The target is a DUF1795 domain-containing protein from Enterobacterales, and the sequence used here may represent a single domain of it. The site combines a helical face with neighbouring strands and loops, where hydrophobic side chains lie among acidic and other polar ones. The binder is a 112-residue nanobody, numbered sequentially rather than by an antibody scheme. All structures and outcomes here are computed predictions, not laboratory measurements.

Target sequence: MNNRLICLEGTLDFKEEIRTQSINIVSFRQGQQITISHERLPAGRTFAQQLSVQLDAAQKDFNQFSFVKMDELNEGDMFADTIQIIFTFITGTGQKVWQVTFASCLNGNEIINFTSVYPDKESMRKEISRLRHCVTHFVVSTDA

Starting nanobody: EVQLVESGGGLVQAGGSLRLSCVASGINLGSDLLAWYRQPPGNERDWVATIDRDSPFYADSVKGRFTVSRDNAKNTLYLQMNSLEPEDTATYYCWDGNHKIWGQGTLVTVSS

Predicted structure:
Amino acid sequence: MNNRLICLEGTLDFKEEIRTQSINIVSFRQGQQITISHERLPAGRTFAQQLSVQLDAAQKDFNQFSFVKMDELNEGDMFADTIQIIFTFITGTGQKVWQVTFASCLNGNEIINFTSVYPDKESMRKEISRLRHCVTHFVVSTDA
Amino acid sequence: EVQLVESGGGLVQAGGSLRLSCVASGINLGSDLLAWYRQPPGNERDWVATIDRDSPFYADSVKGRFTVSRDNAKNTLYLQMNSLEPEDTATYYCWDGNHKIWGQGTLVTVSS
């Protein structure tokens, strides 16, 4: 039974089965922040099926969603699979932005999403290597 | 003996139409993340279209001209290509994101 939350600060047990999600935000002196989210896949759901759910939600929820690119990448030593997804949408202030997500599968049942949102295509092109660095240099903690 | 096999490529004049088929064997095509890519001669492979369940997505260069669809009964992914331009000349590949497999490709040549 999966009933334990494990986080940086410690652990917490529940009397019932749980699902957990975590989010880290990395900010830099210059350039766009990186959002790192982690979630465990529901039982029986594949990586591709979860990405499908996320894309459906984005298409429904984002204003003027426009899909730009999806590429399978052989990135990083720790991930079984990584898919780069790029789409655009219009923000609440009317600005068109580019969202890049590297969705990476760990152990067949976990997804780690590395996401940045760029104000224009030029900044995306200049900064995307910073985001890709996360995928290629991620190391799973063994001390928890 | 799991494979995807594309067909329907060929030579066509600008303005013409072709329909590509990608038939899966040894697996059933899923409903999620099925895509077409193309590789122009001497260039990198480019994303063309994805169908995710019932939602199609297209690269800007083909939007309005190409239609991706799937027929589960025939285990086949399709790409309907209309108003073809010389820039559409490429080898077209299908991709199954759930099984992580690629087809062998089918060549489309669009003459001016």

In the starting model, the binder's CDR1 and CDR2 meet the target helix that carries Ser52, Asp56 and Gln59. Framework residues Tyr37 and Trp47 lie against the target strand from Phe67 to Met70, and CDR3 reaches target Glu72, Asp81 and Ile83. Each variant is compared with its parent sequence, the best design up to that point.

## Leu33→Trp, Phe57→Trp and Gly97→Ala

With Leu33→Trp, Phe57→Trp and Gly97→Ala in place, the binder is predicted to fall far short of the parent sequence. In the parent, Leu33 rests on target Ala48, Leu51 and Met70, Phe57 lies against Gln59, Phe65 and Phe67, and Gly97 grazes Ala48. The variant cannot be placed confidently. All three side chains grow, so crowding is plausible, but no single mutation can be blamed.

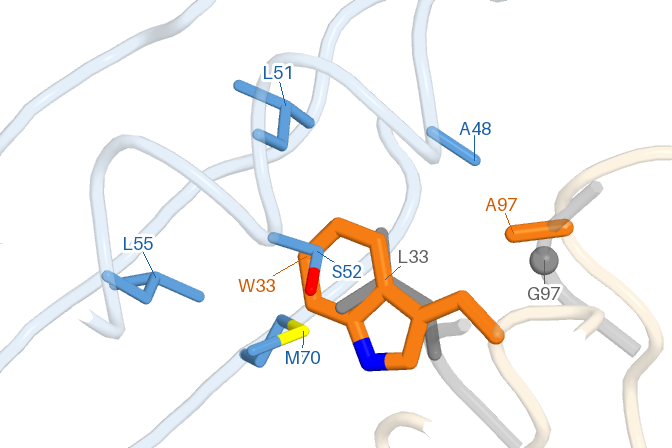
Leu33→Trp and Gly97→Ala near target Ala48, Leu51 and Met70, with old side chains gray, new ones orange and target residues blue. The close-ups each come from a single predicted structure, whose polar contacts are dashed; a bond that most other predictions lack is treated as absent in the text.

## Trp95→Phe

Given Trp95→Phe, the binder is expected to bind the target less well. Trp95 in CDR3 covers target Met70, Glu72 and Ile83 and hydrogen-bonds to Glu72, whereas the variant yields no reliable pose. Phenylalanine is still aromatic, but it is smaller and lacks the indole NH, and either loss could matter.

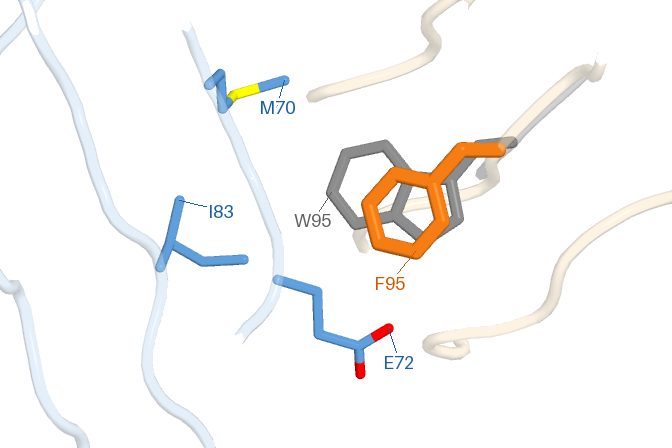
Trp95→Phe with target Met70, Glu72 and Ile83.

## Arg53→Val

Predicted affinity is compromised by Arg53→Val. This CDR2 arginine hydrogen-bonds to target Ser52 and forms a salt bridge with Asp56. Valine's side chain can do neither, and the modelled placement becomes uncertain. A branched hydrophobic group may be a poor match for this polar stretch of helix.

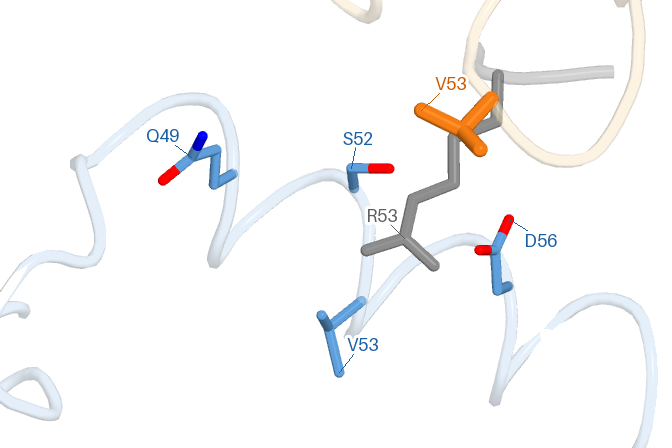
Arg53→Val laid onto the parent's pose, near target Ser52, Val53 and Asp56.

## Lys100→Arg

The Lys100→Arg mutant looks like an improvement in the prediction. Lys100 in CDR3 forms salt bridges with target Glu72 and Asp81 and leans on Asp81. Arginine retains both bridges and lies against Glu72 instead. Its broad guanidinium group probably spans the two carboxylates better than a single amino group does. Arg100 enters the parent sequence.

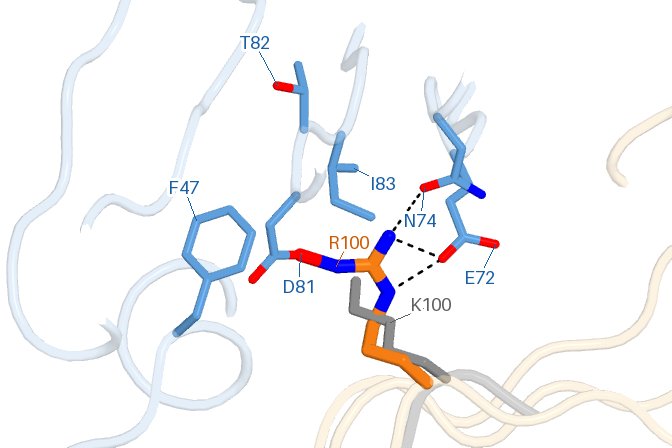
Lys100→Arg with target Glu72, Asp81 and Ile83.

## Leu33→Tyr, Trp95→Val and Arg100→Lys

The combination of Leu33→Tyr, Trp95→Val and Arg100→Lys stands far below the parent sequence in predicted binding, and no dependable pose emerges. It alters the leucine facing target Ala48, Leu51 and Met70, removes the indole bonded to Glu72, and undoes the preceding gain. The individual costs cannot be separated, although returning to lysine is already expected to be unfavorable.

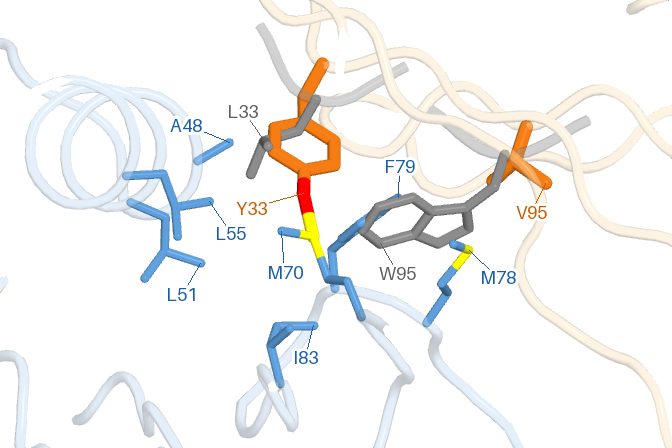
Leu33→Tyr and Trp95→Val near target Ala48, Leu51, Met70 and Ile83.

## Ser55→Asn

Ser55→Asn is computed to destabilize binding. In this parent, the CDR2 serine only brushes target Gln59, and the longer asparagine makes a hydrogen bond to it. However, binder Asp32 loses its contacts with target Gln49 and Ser52, including a hydrogen bond. The local gain seems to be outweighed by poorer seating further along the helix, and Ser55 stays.

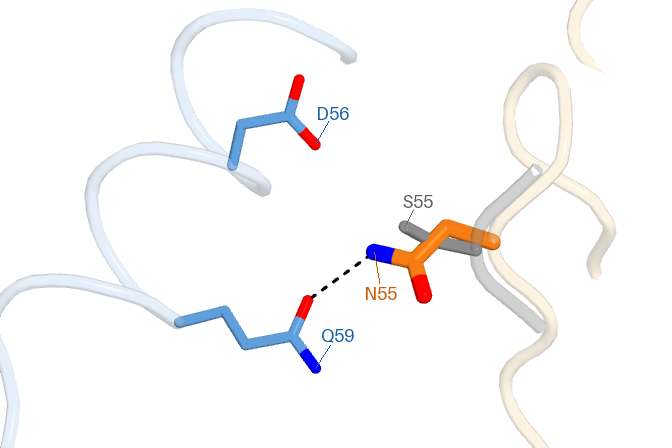
Ser55→Asn with target Asp56 and Gln59.

## Asp52→Ser

With Asp52→Ser in CDR2, the binder is predicted to outbind the parent sequence by a wide margin. The aspartate packs against and hydrogen-bonds to target Ser52, but it also sits close to the like charge of target Asp56. Serine makes only glancing contact with either.

Elsewhere, binder Arg53 settles against target Ser52, Phe57 reaches target Leu55, and Lys63 bonds to target Ser66. Binder Asp32 and Arg53 lose hydrogen bonds to target Ser52, and Arg100 loses its salt bridge with Asp81. Relief of charge repulsion most likely outweighs these losses. The mutation is carried forward.

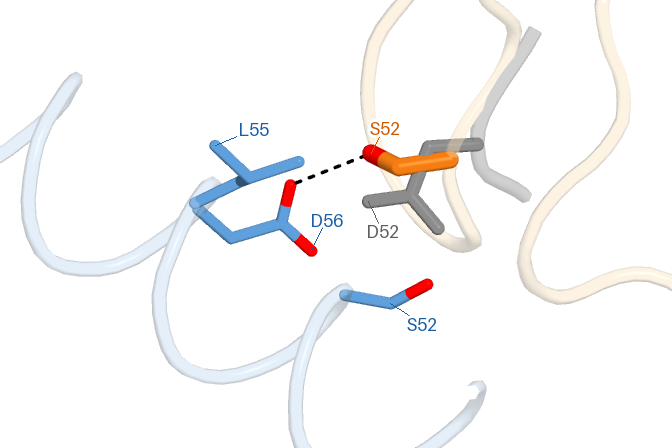
Asp52→Ser with target Ser52, Leu55 and Asp56.

## Phe57→Met

If the binder receives Phe57→Met, it is predicted to bind more weakly. The CDR2 phenylalanine contacts target Leu55, Gln59, Phe65 and Phe67, while methionine holds only Leu55 and Phe67. Binder Arg53 also slips off target Ser52, and Trp95 off Met70. A flat ring apparently covers this partly aromatic patch better than a flexible chain.

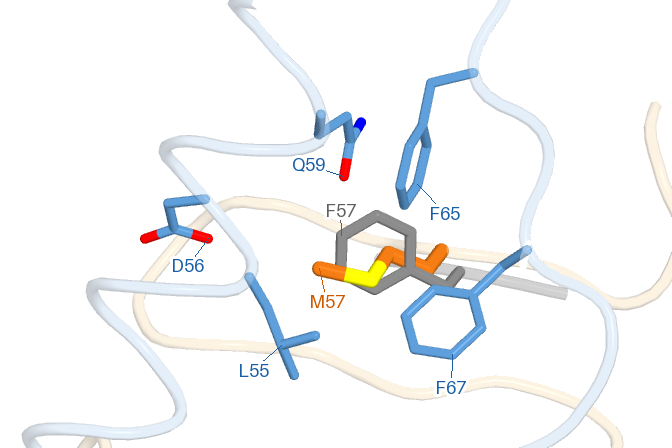
Phe57→Met with target Leu55, Gln59, Phe65 and Phe67.

## Asn98→Asp

Expected affinity is essentially unaltered by Asn98→Asp. Either residue at this CDR3 position hydrogen-bonds to target Thr46 and rests on Ala48, though the variant loses the bond from binder Ser55 to target Gln59. The two side chains are similar in shape and both accept hydrogen bonds, which may be all this position requires. The parent keeps Asn98.

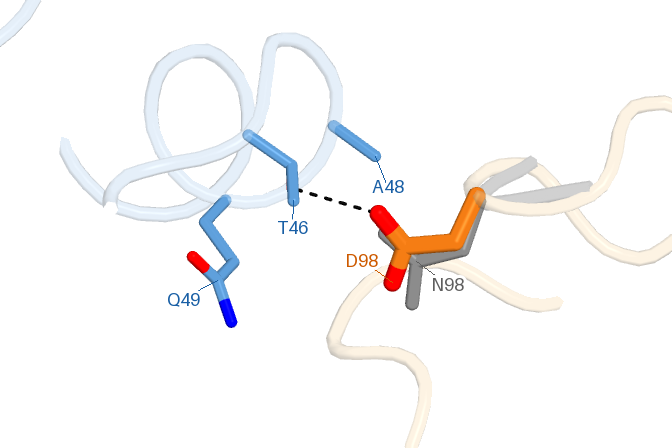
Asn98→Asp with target Thr46, Ala48 and Gln49.

## Ser52→His, Asp54→Gly and Tyr58→Arg

The mutant carrying Ser52→His, Asp54→Gly and Tyr58→Arg looks, as modelled, like a large step backward. These CDR2 residues touch little in the parent: Ser52 skims target Ser52 and Asp56, Asp54 has no consistent partner, and Tyr58 skims Phe67. The variant has no well-defined placement, and the contacts do not reveal why. Added bulk or a changed loop shape could be responsible.

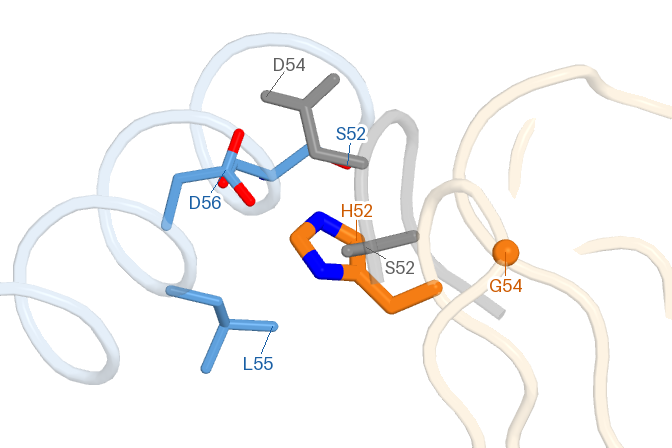
Ser52→His and Asp54→Gly near target Ser52, Leu55 and Asp56.

## Arg100→Asn

Set against the parent sequence, Arg100→Asn is predicted to underperform badly. Arginine now forms a salt bridge with target Glu72, hydrogen-bonds to the backbone of Asp81, and packs against Asp81 and Ile83. Asparagine manages only a hydrogen bond to Glu72. Binder Phe57 also leaves target Leu55, and Lys63 leaves Ser66. A short, neutral side chain seems to lack both the reach and the charge for this acidic corner.

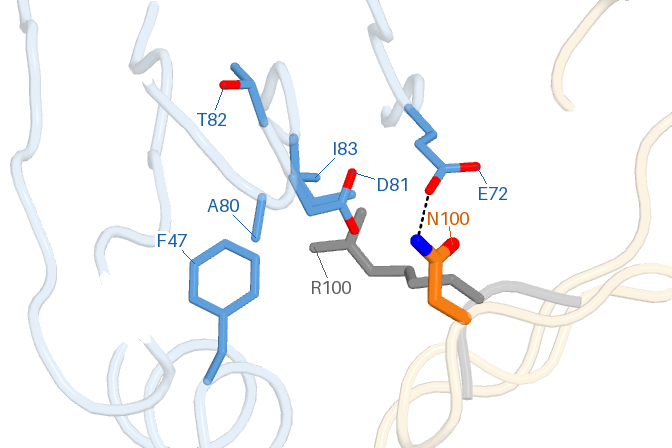
Arg100→Asn with target Glu72, Asp81 and Ile83.

## Arg100→Tyr

The computed verdict on Arg100→Tyr is that it strongly destabilizes binding. Tyrosine still lies against target Asp81, but the Glu72 salt bridge, the backbone hydrogen bond and the Ile83 contact disappear, as does the bond from binder Lys63 to target Ser66. Size alone does not appear to replace a positive charge here.

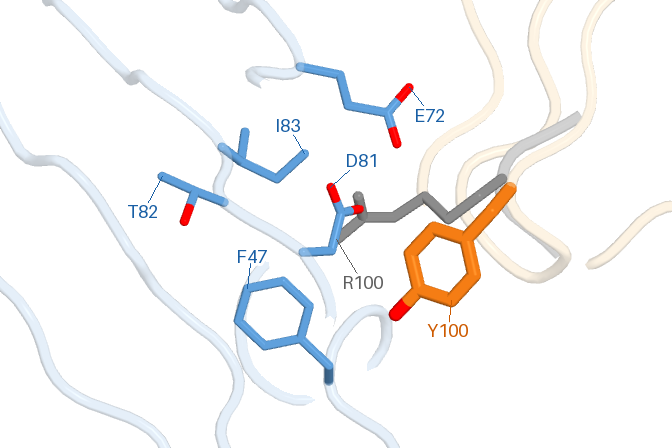
Arg100→Tyr with target Glu72, Asp81 and Ile83.

## Arg53→Asn

With Arg53→Asn in place, the binder appears to match the parent sequence in predicted affinity. By this stage the arginine simply rests on target Ser52, with no salt bridge to Asp56, and asparagine lightly touches both. There is probably little to lose. Valine may have cost more because it is nonpolar, or because arginine then offset the charge of binder Asp52. Arg53 is retained.

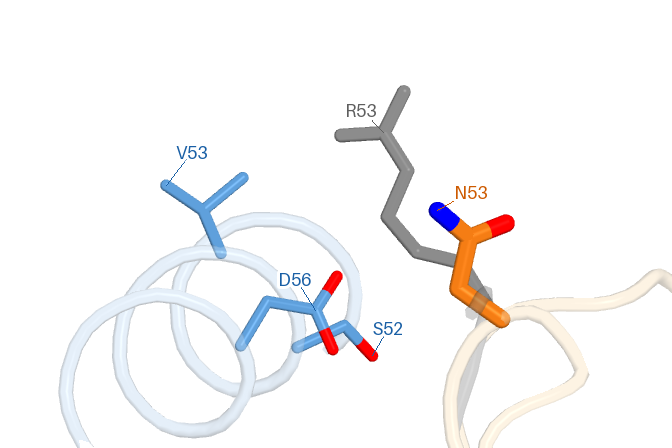
Arg53→Asn with target Ser52, Val53 and Asp56.

## Ser52→Ile

A binder given Ser52→Ile is expected to bind far worse. Where serine scarcely meets the helix, isoleucine presses on target Ser52 and Met70 and makes a backbone hydrogen bond to target Ser52. The pose shifts, and binder Trp47 gains contact with Met70. Meanwhile binder Leu33 loses target Leu51, Ser55 loses its bond to Gln59, and Phe57 loses Phe65. The extra bulk seems to win contacts by prying its neighbours out of position.

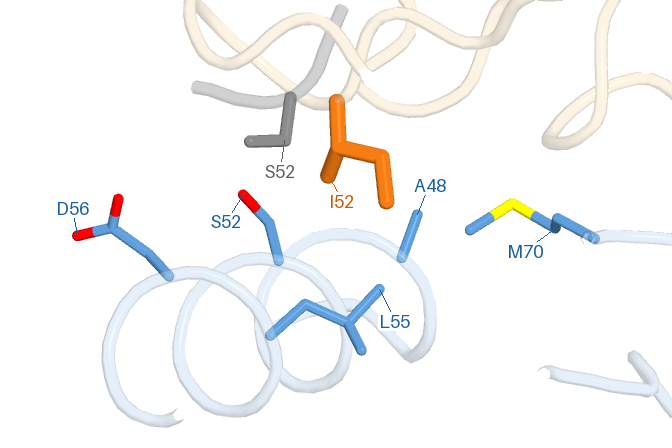
Ser52→Ile with target Ser52, Leu55, Asp56 and Met70.

## Ser52→Arg

Modelled affinity is severely compromised by Ser52→Arg. A positive charge might be expected to complement target Asp56, which the serine just reaches, yet the variant finds no convincing pose. Taken with the aspartate and isoleucine results, this suggests that binder position 52 has little room and is best kept small and neutral.

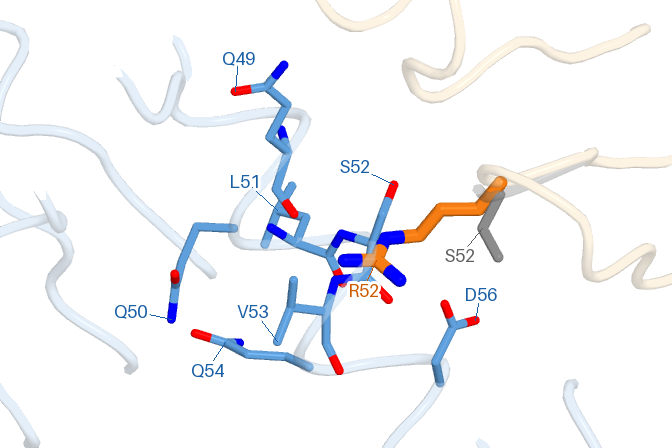
Ser52→Arg laid onto the parent's pose, near target Gln49, Ser52 and Asp56.

## Asp54→Leu, Phe57→Trp and Asn98→Asp

Together, Asp54→Leu, Phe57→Trp and Asn98→Asp look like a step forward in predicted binding. Leu54 lies against target Asp56, where aspartate had no lasting contact. Trp57 keeps the phenylalanine's contacts with target Leu55, Gln59, Phe65 and Phe67 and adds a hydrogen bond to Gln59. Asp98 keeps the bond to Thr46 but lets go of Ala48. Binder Leu33 gains contact with target Ser52, while Arg53 loses it and Lys63 loses Ser66.

Asn98→Asp alone is predicted to be neutral, which points toward the CDR2 mutations. Removing another negative charge near target Asp56 and enlarging the ring are both plausible causes, but neither is isolated. All three are carried forward.

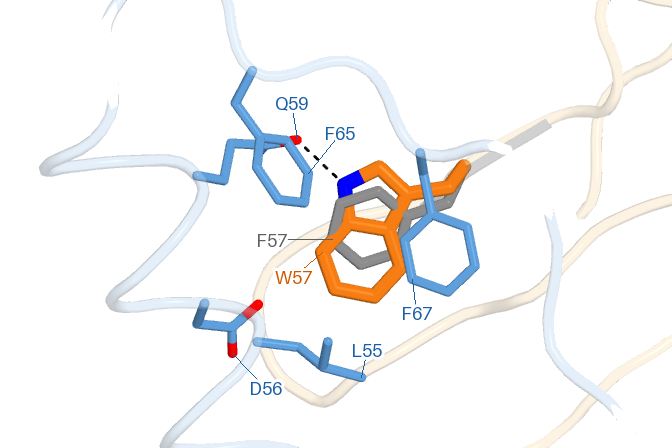
Phe57→Trp with target Leu55, Gln59, Phe65 and Phe67.

## Ser55→Asn alongside Leu54 and Trp57

In this setting, Ser55→Asn is predicted to outperform the parent sequence. Serine hydrogen-bonds to target Gln59, whereas asparagine packs against Gln59 and bonds to Asp56. Binder Leu54 gains a backbone hydrogen bond to Asp56, although Trp57 gives up its packing on Gln59. The same mutation was unfavorable while binder positions 52 and 54 were aspartates, so the remodelled loop may now let the amide reach the target's carboxylate. Asn55 is kept.

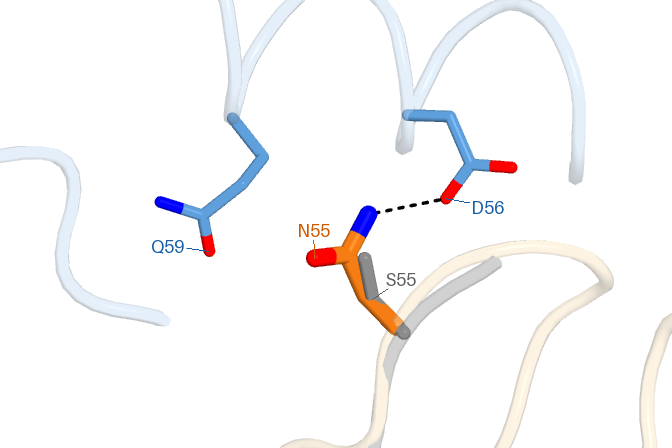
Ser55→Asn with target Asp56 and Gln59.

## What the predictions favor

This last variant is the best overall. It has a confidently modelled interface and is predicted to bind far better than the starting design. It carries Asp52→Ser, Asp54→Leu, Ser55→Asn, Phe57→Trp, Asn98→Asp and Lys100→Arg.

Final nanobody: EVQLVESGGGLVQAGGSLRLSCVASGINLGSDLLAWYRQPPGNERDWVATISRLNPWYADSVKGRFTVSRDNAKNTLYLQMNSLEPEDTATYYCWDGDHRIWGQGTLVTVSS

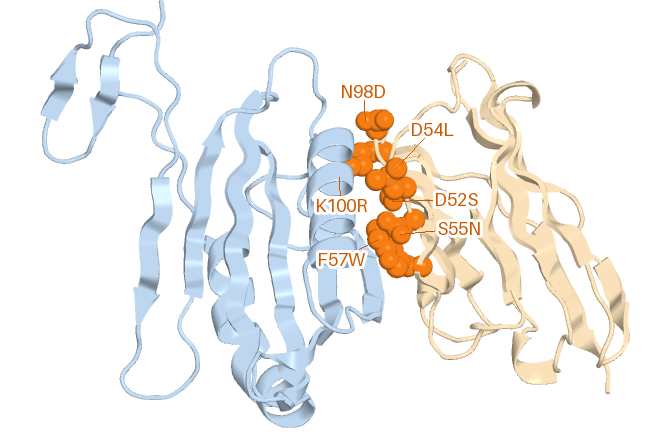
The final complex, with the target pale blue, the binder pale orange and side chains that differ from the start as orange spheres.

Around target Asp56, the predictions favor neutral hydrogen-bonding partners. Binder Ser52, Asn55 and the backbone of Leu54 all bond to it in the final model, though asparagine helps only in the remodelled loop. Position 53 accepts arginine or asparagine.

On the hydrophobic patches, the predictions favor broad rings that can also donate a hydrogen bond. Binder Trp57 covers target Leu55, Phe65 and Phe67 while bonding to Gln59, and Trp95 covers Met70 and Ile83 while bonding to Glu72. Beside target Glu72 and Asp81, arginine at position 100 is preferred to lysine and strongly preferred to asparagine or tyrosine. Position 98 reaches target Thr46 with either asparagine or aspartate.

Binder Leu33, Tyr37, Trp47 and Thr50 complete the interface around target Leu51 and the strand from Phe67 to Met70. None was varied alone, so their requirements remain uncertain. The predictions argue against negative charge or bulk at binder position 52, valine at 53, methionine at 57, a smaller ring at 95, and loss of the positive charge at 100.